Engineer: The target is a ParB/Sulfiredoxin domain-containing protein from Devosia, possibly just one domain of it: MIELPPAIEEYWYAFDWNVEALWALDLPSEAFPIDKLLWHLDVPLWELDGHRYALTPRQVLRSPYRYDKEYRRVRAASLVFPIEITRLKGRWLILDGVHRMTRAHEDGHEEIFVRKVPRKLIR

The starting design is an 87-residue minibinder: GVDLSEVADGLIDLFLREPPEEVADVVEEKGISMNFPLRVQTLAAEKLSPEQKERVIRSLRVVYARNPKTSVTPAELQRYIDAIRAA

Co-folded model of the target and the binder:
């Protein structure tokens, strides 16, 4: 991902990685309070009508028929996989697993399995 | 750098074609983290027959047994195995 909209630019930095690279890291999984991740529900992280970074997870949850494509991805997300998070600017940022976090939230989970990725490993 | 997409495709084929000991030898020789084959095989599992799933699981257990440095716990391994079976 090489372009970021202004809405999320302050929470992001350039790095050369993909999801398989995150999966290759040998990091422990731990239960983590989901409430520290819920701020992502209000970030326009998802594509809408061909436009990247235009749709928030909260919009999808509030209008699942209107945003059917993305809602199906939320419901299909497997909670077996821990999500990858990193500490950034006083918050926990999801590197991979926003659909999984969104599903876990909708299903009422208070905790989710995460892997905490040290910032040095994602540059 | 290694092309991880190519490694992933190679792992899928390896796990289906080779006996568990050979799979474990290749994973160890390549220095592949246990997390990587677990996730790759779990994502591929929906396309596998029940026999293929059990073959993959057998090899994952041997790979895991030969990786004492892994951060993957037995409980985590079991969650992946259950997911593969249910796929």
């Amino acid at each position: 991902m090489i372009e970021l909209p202004p809405a999320i630019e302050e929470y992001w930095y350039a790095f050369d990685w993909n999801v398989e690279a995150l999966w290759a890291l040998d990091l422990p999984s731990e239960a983590f309070p989901i409430d520290k991740l819920l701020w992502h529900l209000d970030v326009p992280l998802w594509e809408l009508d061909g436009h990247r970074y235009a749709l928030t997870p909260r919009q999808v949850l509030r209008s699942p028929y209107r945003y059917d494509k993305e809602y199906r991805r939320v419901r299909a997300a497997s909670l077996v996989f821990p999500i990858e998070i990193t500490r950034l600017k006083g918050r926990w940022l999801i590197l991979d697993g926003v659909h999984r976090m969104t599903r876990a939230h909708e299903d009422g989970h208070e905790e989710i399995f995460v892997r905490k990725v040290p910032r040095k490993l994602i540059r | 750098g290694v092309d991880l997409s190519e490694v992933a495709d190679g792992l899928i084929d390896l796990f289906l074609r080779e006996p568990p000991e050979e799979v474990a030898d290749v994973v160890e020789e390549k220095g592949i983290s246990m997390n990587f084959p677990l996730r790759v095989q779990t994502l591929a599992a929906e396309k596998l027959s029940p026999e293929q799933k059990e073959r993959v699981i057998r090899s994952l257990r041997v790979v895991y047994a030969r990786n004492p440095k892994t951060s993957v716990t037995p409980a985590e391994l079991q969650r992946y195995i259950d997911a593969i079976r249910a796929a």

How does it sit?

Analyst: It is largely helical and has no reliable placement on the target. All structures and outcomes here are computed, not measured. Each design is compared with the best so far, the reference.

Engineer: What does arginine 79 to leucine do, in the binder's fifth helix?

Analyst: Without a settled pose, Arg79 has no known partners. The design ranks worse and remains unplaced, so contacts cannot explain why.

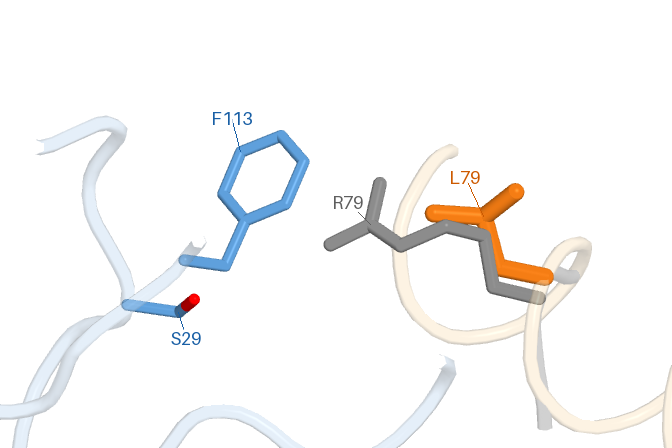
Arginine 79 to leucine near target Ser29 and Phe113, with the old side chain gray, the new one orange and target residues blue. These views use one predicted model apiece and draw its polar contacts as dashes; the text counts only contacts that most of the models share.

Engineer: How about arginine 39 to tyrosine in the third helix, with arginine 79 to proline and tyrosine 80 to asparagine?

Analyst: None has a dependable contact beforehand. This ranks worse too, still without a trustworthy pose. Proline may disturb the fifth helix, but the substitutions cannot be separated.

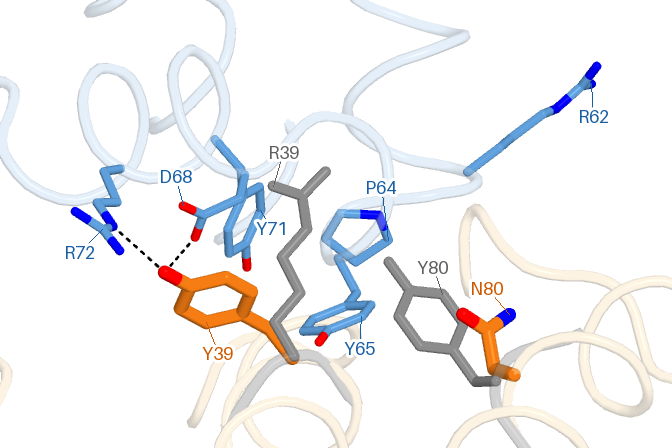
Arginine 39 to tyrosine and tyrosine 80 to asparagine, with target Arg62, Tyr65 and Tyr71.

Engineer: And arginine 39 to glutamate?

Analyst: That reverses the charge of a residue whose partners are unknown. The ranking is worse, and the placement stays too uncertain to suggest a cause.

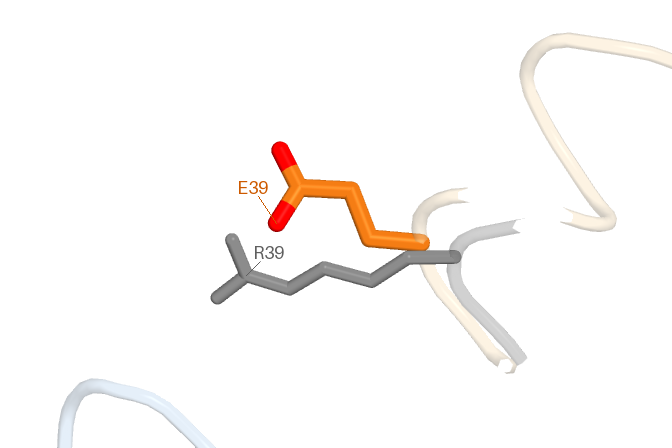
Arginine 39 to glutamate, with no target residue close enough to draw.

Engineer: Take phenylalanine 36 to leucine, arginine 39 to lysine and arginine 79 to glutamine.

Analyst: Again there are no established contacts to start from. The combination ranks worse. Lysine preserves the charge at 39, but no firm pose emerges and no single substitution can be blamed.

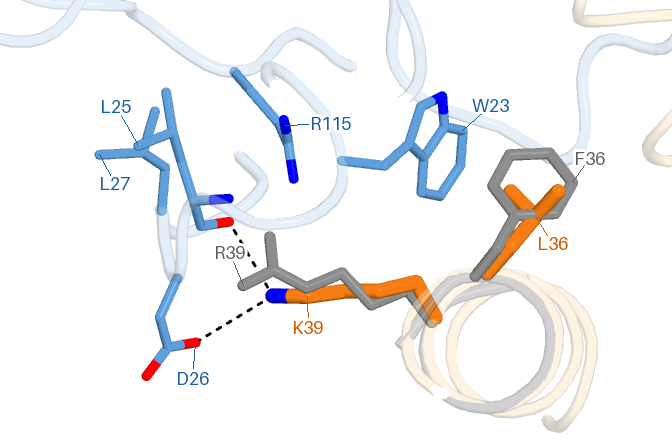
Arginine 39 to lysine and phenylalanine 36 to leucine, with target Trp23, Asp26 and Arg115.

Engineer: What about arginine 79 to tryptophan?

Analyst: Arg79 still has no defined partner. The design ranks worse. A large aromatic ring settles the binder no more than leucine does, and the starting design remains the reference.

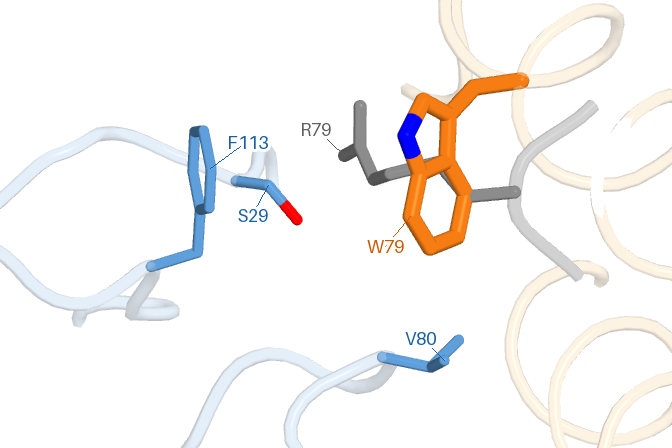
Arginine 79 to tryptophan, with target Ser29, Val80 and Phe113.

Engineer: What happens with asparagine 35 to proline?

Analyst: Asn35 lies near the start of the third helix, with no assignable contacts. This design ranks far better and becomes the reference. The binder now has a credible pose, with Pro35 against target Asp26. Proline restricts the backbone and often suits a helix's first turn, so it may hold this segment in a shape that fits.

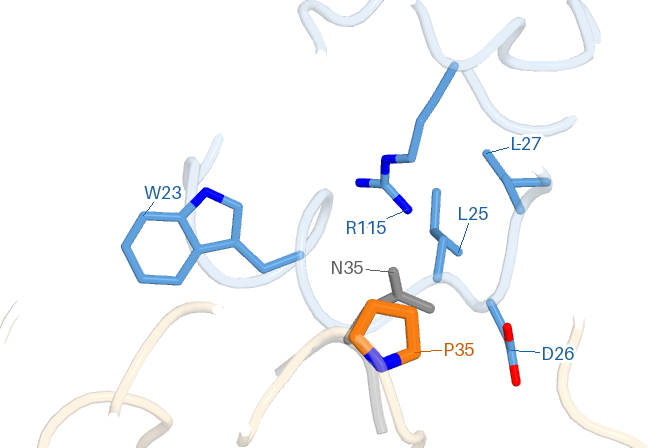
Asparagine 35 to proline, with target Trp23, Leu25, Asp26 and Leu27.

Engineer: Next are serine 33 to threonine, phenylalanine 36 to tyrosine and threonine 73 to serine.

Analyst: Binder Ser33, in a loop, hydrogen-bonds to the backbone of target Ala24. Phe36 rests on target Trp23 and Ala24, and Thr73 has no lasting contact. The design ranks better, and all three carry forward.

Thr33 keeps the bond and also leans on target Asp26. Tyr36 keeps the ring's packing and reaches target Glu20, forming a hydrogen bond. Ser73 stays uninvolved, while binder Ser71 trades hydrogen bonds to target Asp26 and Leu27 for packing against Leu27. The added methyl and hydroxyl plausibly help, though neither is tested alone.

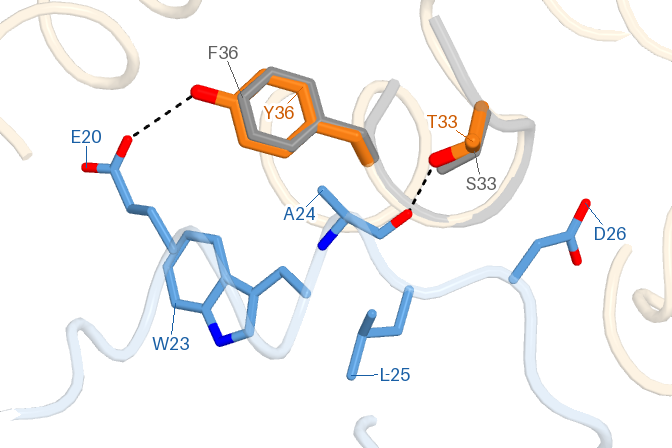
Phenylalanine 36 to tyrosine and serine 33 to threonine, with target Glu20, Trp23, Ala24 and Asp26.

Engineer: What does arginine 39 to methionine do?

Analyst: In this pose, Arg39 lies against target Trp23 and Phe81, hydrogen-bonds to the Pro82 backbone and forms a salt bridge with Glu84, though target Arg100 and Arg115 bring like charges nearby. The design ranks far worse and loses its reliable pose. Methionine offers length and nonpolar surface but cannot replace those polar interactions, which apparently outweigh any repulsion.

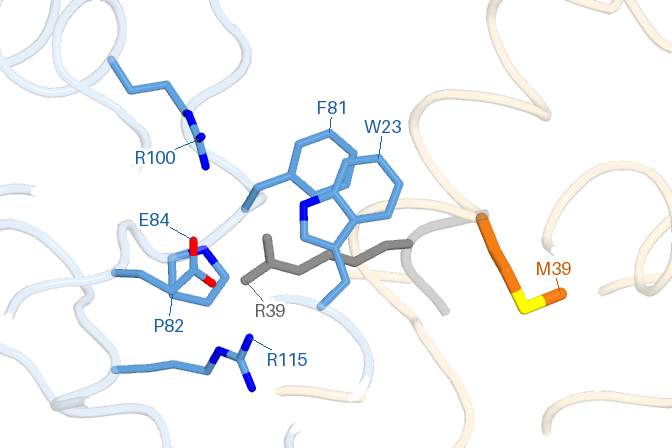
Arginine 39 to methionine, overlaid on the reference pose, with target Trp23, Phe81, Pro82 and Glu84.

Engineer: Consider leucine 4 to histidine, threonine 70 to aspartate and arginine 79 to tyrosine.

Analyst: Leu4 touches target Glu20 and Ala21, Thr70 hydrogen-bonds to target Asp26, and Arg79 lies along target Phe113. Together the substitutions rank far worse, and the placement becomes uncertain. Aspartate beside Asp26 could be repelled, but either of the other changes could also be responsible.

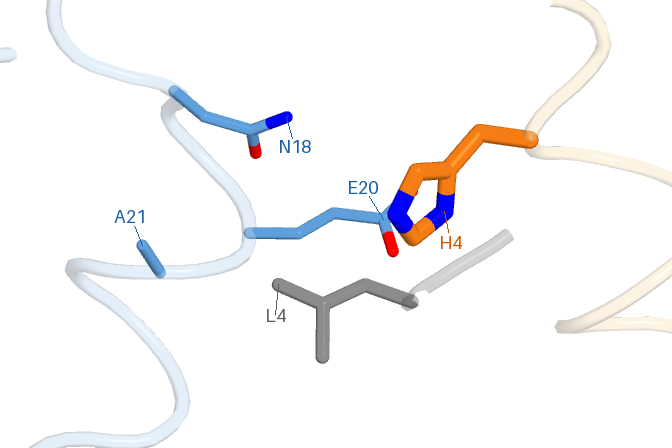
Leucine 4 to histidine, overlaid on the reference pose, with target Asn18, Glu20 and Ala21.

Engineer: How do aspartate 3 to glutamate and aspartate 9 to glutamine fare?

Analyst: Neither aspartate, in the opening loop or the first helix, consistently meets the target. The pair ranks better and enters the reference. Glu3 only grazes target Glu20, and Gln9 makes no regular contact. Binder Leu4 moves from Glu20 to target Trp23, which binder Val40 also reaches, while Arg39 loses its bond to target Pro82. The benefit may be indirect, through closer packing around Trp23.

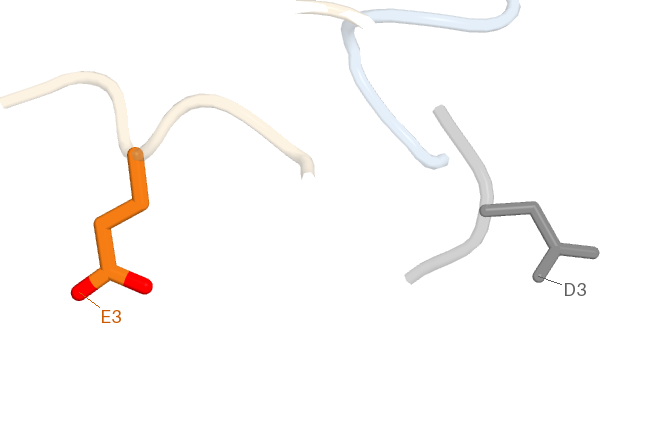
Aspartate 3 to glutamate, with no target residue close enough to draw.

Engineer: What about proline 35 to asparagine, restoring the original?

Analyst: Pro35 sits against target Asp26. Reverting it ranks worse. Asn35 only brushes Asp26 and its surroundings, and binder Thr70 and Ser71 lose hydrogen bonds to that aspartate. Thr33 gains contact with target Ala24 and Arg39 with target Pro82, evidently without compensating. This supports the idea that proline organizes the site.

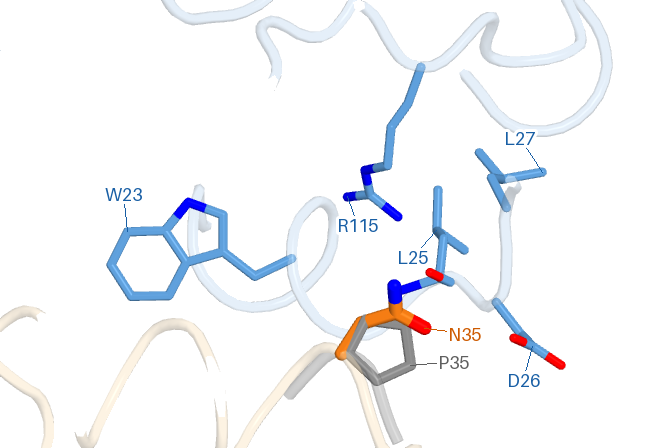
Proline 35 to asparagine, with target Trp23, Leu25, Asp26 and Leu27.

Engineer: And valine 2 to isoleucine with leucine 43 to phenylalanine?

Analyst: Val2 skims target Trp23, while Leu43, in the third helix, contacts both Trp23 and Phe81. The result ranks worse. Ile2 settles against target Val19 and Trp23, and binder Tyr36 and Arg39 gain hydrogen bonds to the target backbone, but Phe43 keeps only Trp23. Losing Phe81 may outweigh those gains.

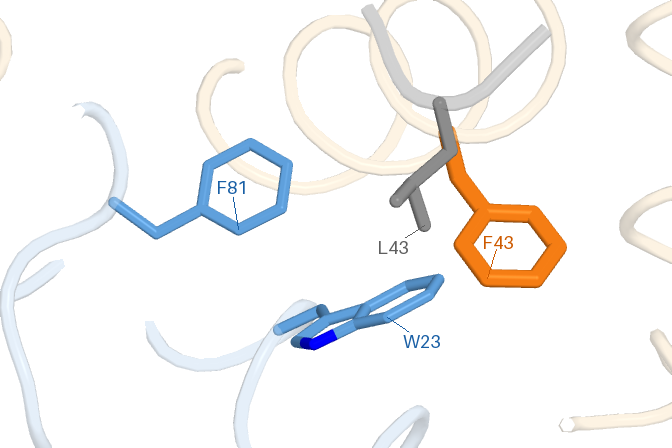
Leucine 43 to phenylalanine, with target Trp23 and Phe81.

Engineer: What comes of arginine 17 to lysine?

Analyst: Arg17, in the first helix, has no persistent target contact. The ranking is essentially unchanged, and the reference stays. Lys17 also makes none, as expected for a conservative swap away from the interface.

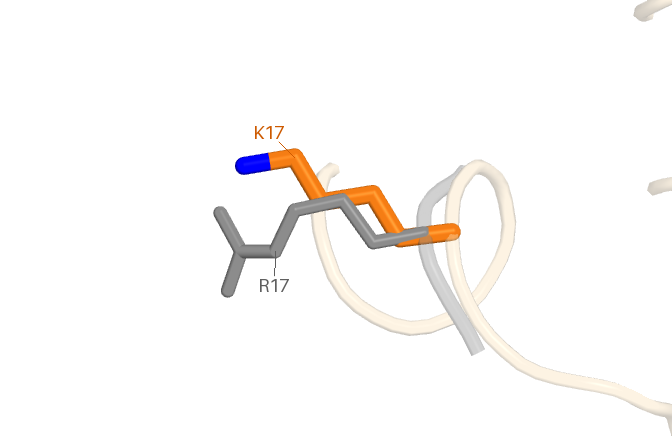
Arginine 17 to lysine, with no target residue close enough to draw.

Engineer: What about leucine 43 to phenylalanine alone?

Analyst: Leu43 spans target Trp23 and Phe81. By itself, this substitution ranks far worse. The binder shifts, leaving Phe43 only a glancing contact with Phe81. In neither design does the ring engage both aromatics, suggesting it is too bulky or rigid for this spot.

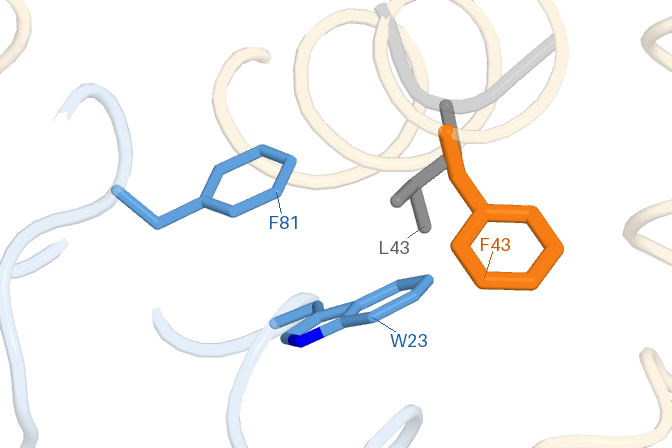
Leucine 43 to phenylalanine as a single substitution, with target Trp23 and Phe81.

Engineer: Now serine 5 to aspartate, serine 71 to leucine and arginine 79 to leucine.

Analyst: Ser5 hydrogen-bonds to target Glu20 through its backbone and side chain. Ser71 hydrogen-bonds to target Asp26 and nestles against Leu27 and Pro28, and Arg79 contacts target Phe113. The design ranks far worse, with no dependable pose. Asp5 could repel Glu20, and Leu71 puts bulk in place of a hydroxyl, but the individual effects are unresolved.

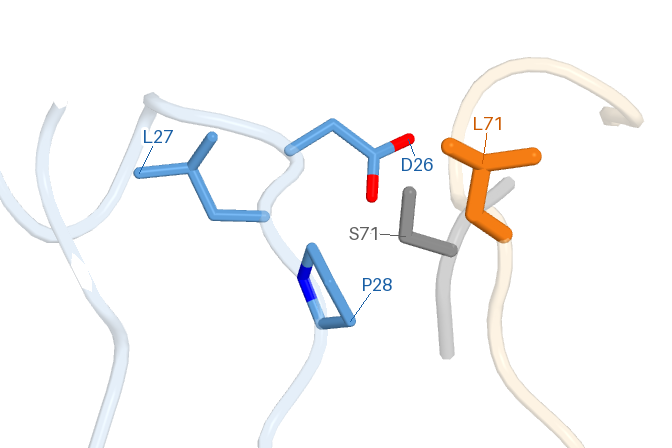
Serine 71 to leucine, overlaid on the reference pose, with target Asp26, Leu27 and Pro28.

Engineer: What does leucine 4 to isoleucine do?

Analyst: Leu4 now rests against target Trp23. Its isomer ranks worse. Ile4 leaves Trp23 and just brushes target Glu20, although Arg39 recovers its bond to target Pro82. Branching closer to the backbone probably spoils the reach to the tryptophan.

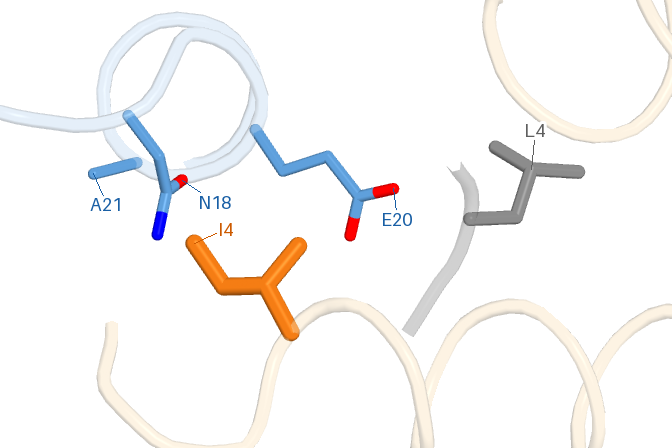
Leucine 4 to isoleucine, with target Asn18, Glu20 and Ala21.

Engineer: How about glutamate 22 to lysine, proline 37 to alanine and arginine 55 to alanine?

Analyst: These lie in the second, third and fourth helices, none in regular contact with the target. The design ranks better and is the new reference. The new side chains also stay off the interface, while Thr33 gains packing with target Ala24 and Arg39 regains its bond to target Pro82. Both gains also appear in a worse-ranked design, so contacts alone do not explain this. Ala37 might make the third helix more regular, but it is not isolated.

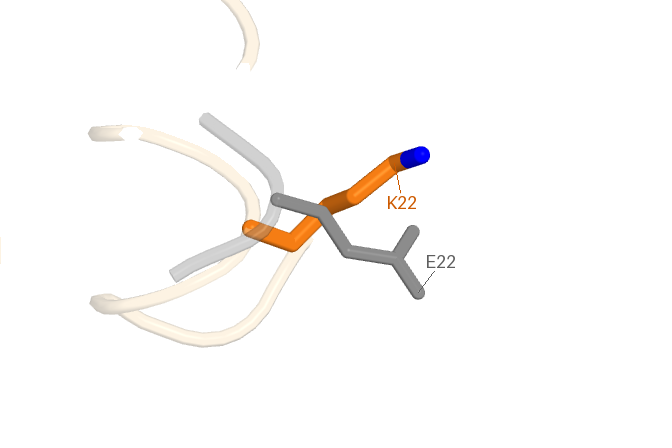
Glutamate 22 to lysine, with no target residue close enough to draw.

Engineer: Take leucine 43 to asparagine, glutamate 76 to glutamine and arginine 79 to methionine.

Analyst: Leu43 contacts target Trp23 and Phe81, Glu76 lightly touches target Ser29 and Pro82, and Arg79 meets target Phe113. This set ranks worse. Gln76 hydrogen-bonds to the Ser29 backbone and Met79 retains Phe113, but Asn43 loses Trp23, and binder Tyr80 loses target Val80. A polar residue between aromatics is a plausible cause, though not a proven one.

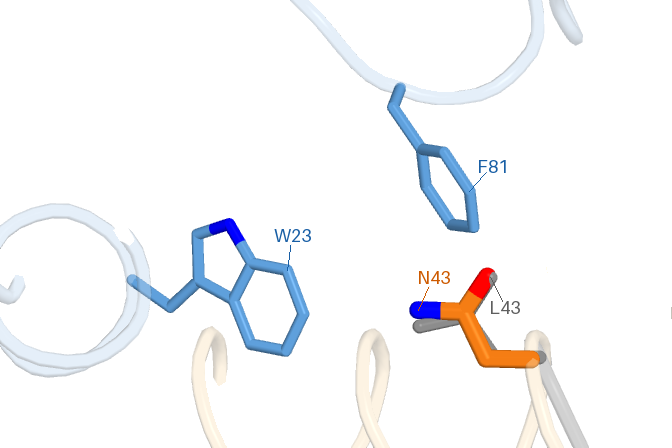
Leucine 43 to asparagine, with target Trp23 and Phe81.

Engineer: And tyrosine 36 to tryptophan?

Analyst: Tyr36 lies against target Glu20, Trp23 and Ala24, hydrogen-bonding to Glu20 and, backbone to backbone, to Trp23. Tryptophan ranks worse. It keeps the packing but loses those bonds, suggesting that tyrosine's hydroxyl and fit matter more than a larger ring.

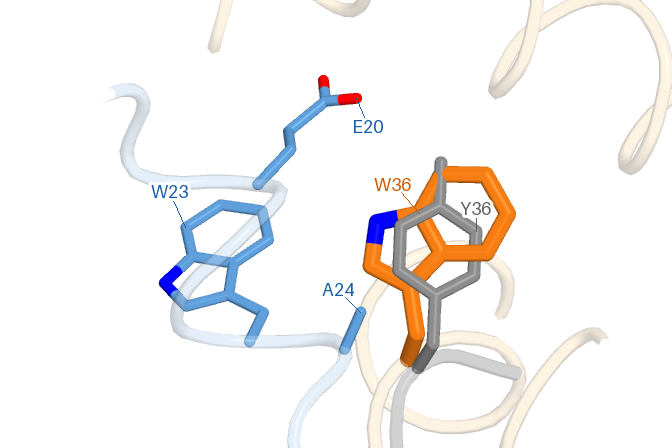
Tyrosine 36 to tryptophan, with target Glu20, Trp23 and Ala24.

Engineer: Which design is best overall?

Analyst: The one carrying Glu3, Gln9, Lys22, Thr33, Pro35, Tyr36, Ala37, Ala55 and Ser73: GVELSEVAQGLIDLFLREPPEKVADVVEEKGITMPYALRVQTLAAEKLSPEQKEAVIRSLRVVYARNPKTSVSPAELQRYIDAIRAA

It ranks far better than the start, and its interface is predicted with confidence.

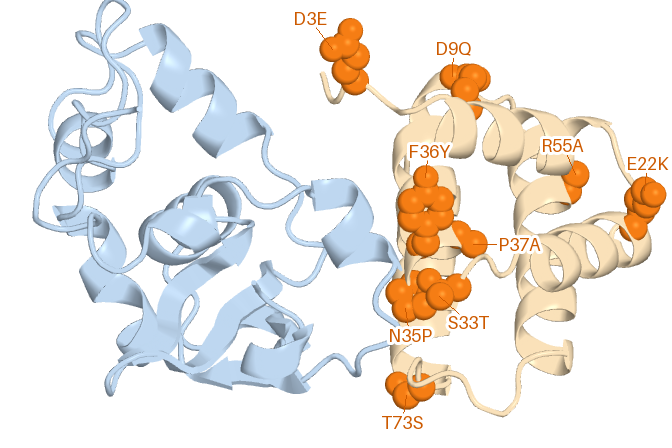
The final complex, with the target pale blue, the binder pale orange and side chains that differ from the start as orange spheres.

Engineer: What does this target want from a binder?

Analyst: The predictions favor covering target Trp23 and Phe81 with well-fitted side chains: leucine at binder position 4 for Trp23, and leucine at 43 for both. Arginine at 39 touches both rings and pairs with target Glu84. Proline suits 35, beside target Asp26, and tyrosine suits 36, where it reaches target Glu20.

Around that core, the best design uses small hydroxyl-bearing residues: Ser5 at target Glu20, Thr33 at Ala24, and Thr70 and Ser71 at Asp26. Binder Thr42, Arg79, Tyr80 and Ala83 extend the packing over target Phe81, Phe113 and Val80. These outer positions are not isolated in this pose, so their preferences are less certain.

The predictions argue against methionine at 39, asparagine at 35, isoleucine at 4, tryptophan at 36 and phenylalanine at 43. More tentatively, they disfavor a polar residue at 43, bulk at 71, and acidic residues at 5 or 70, facing target Glu20 and Asp26.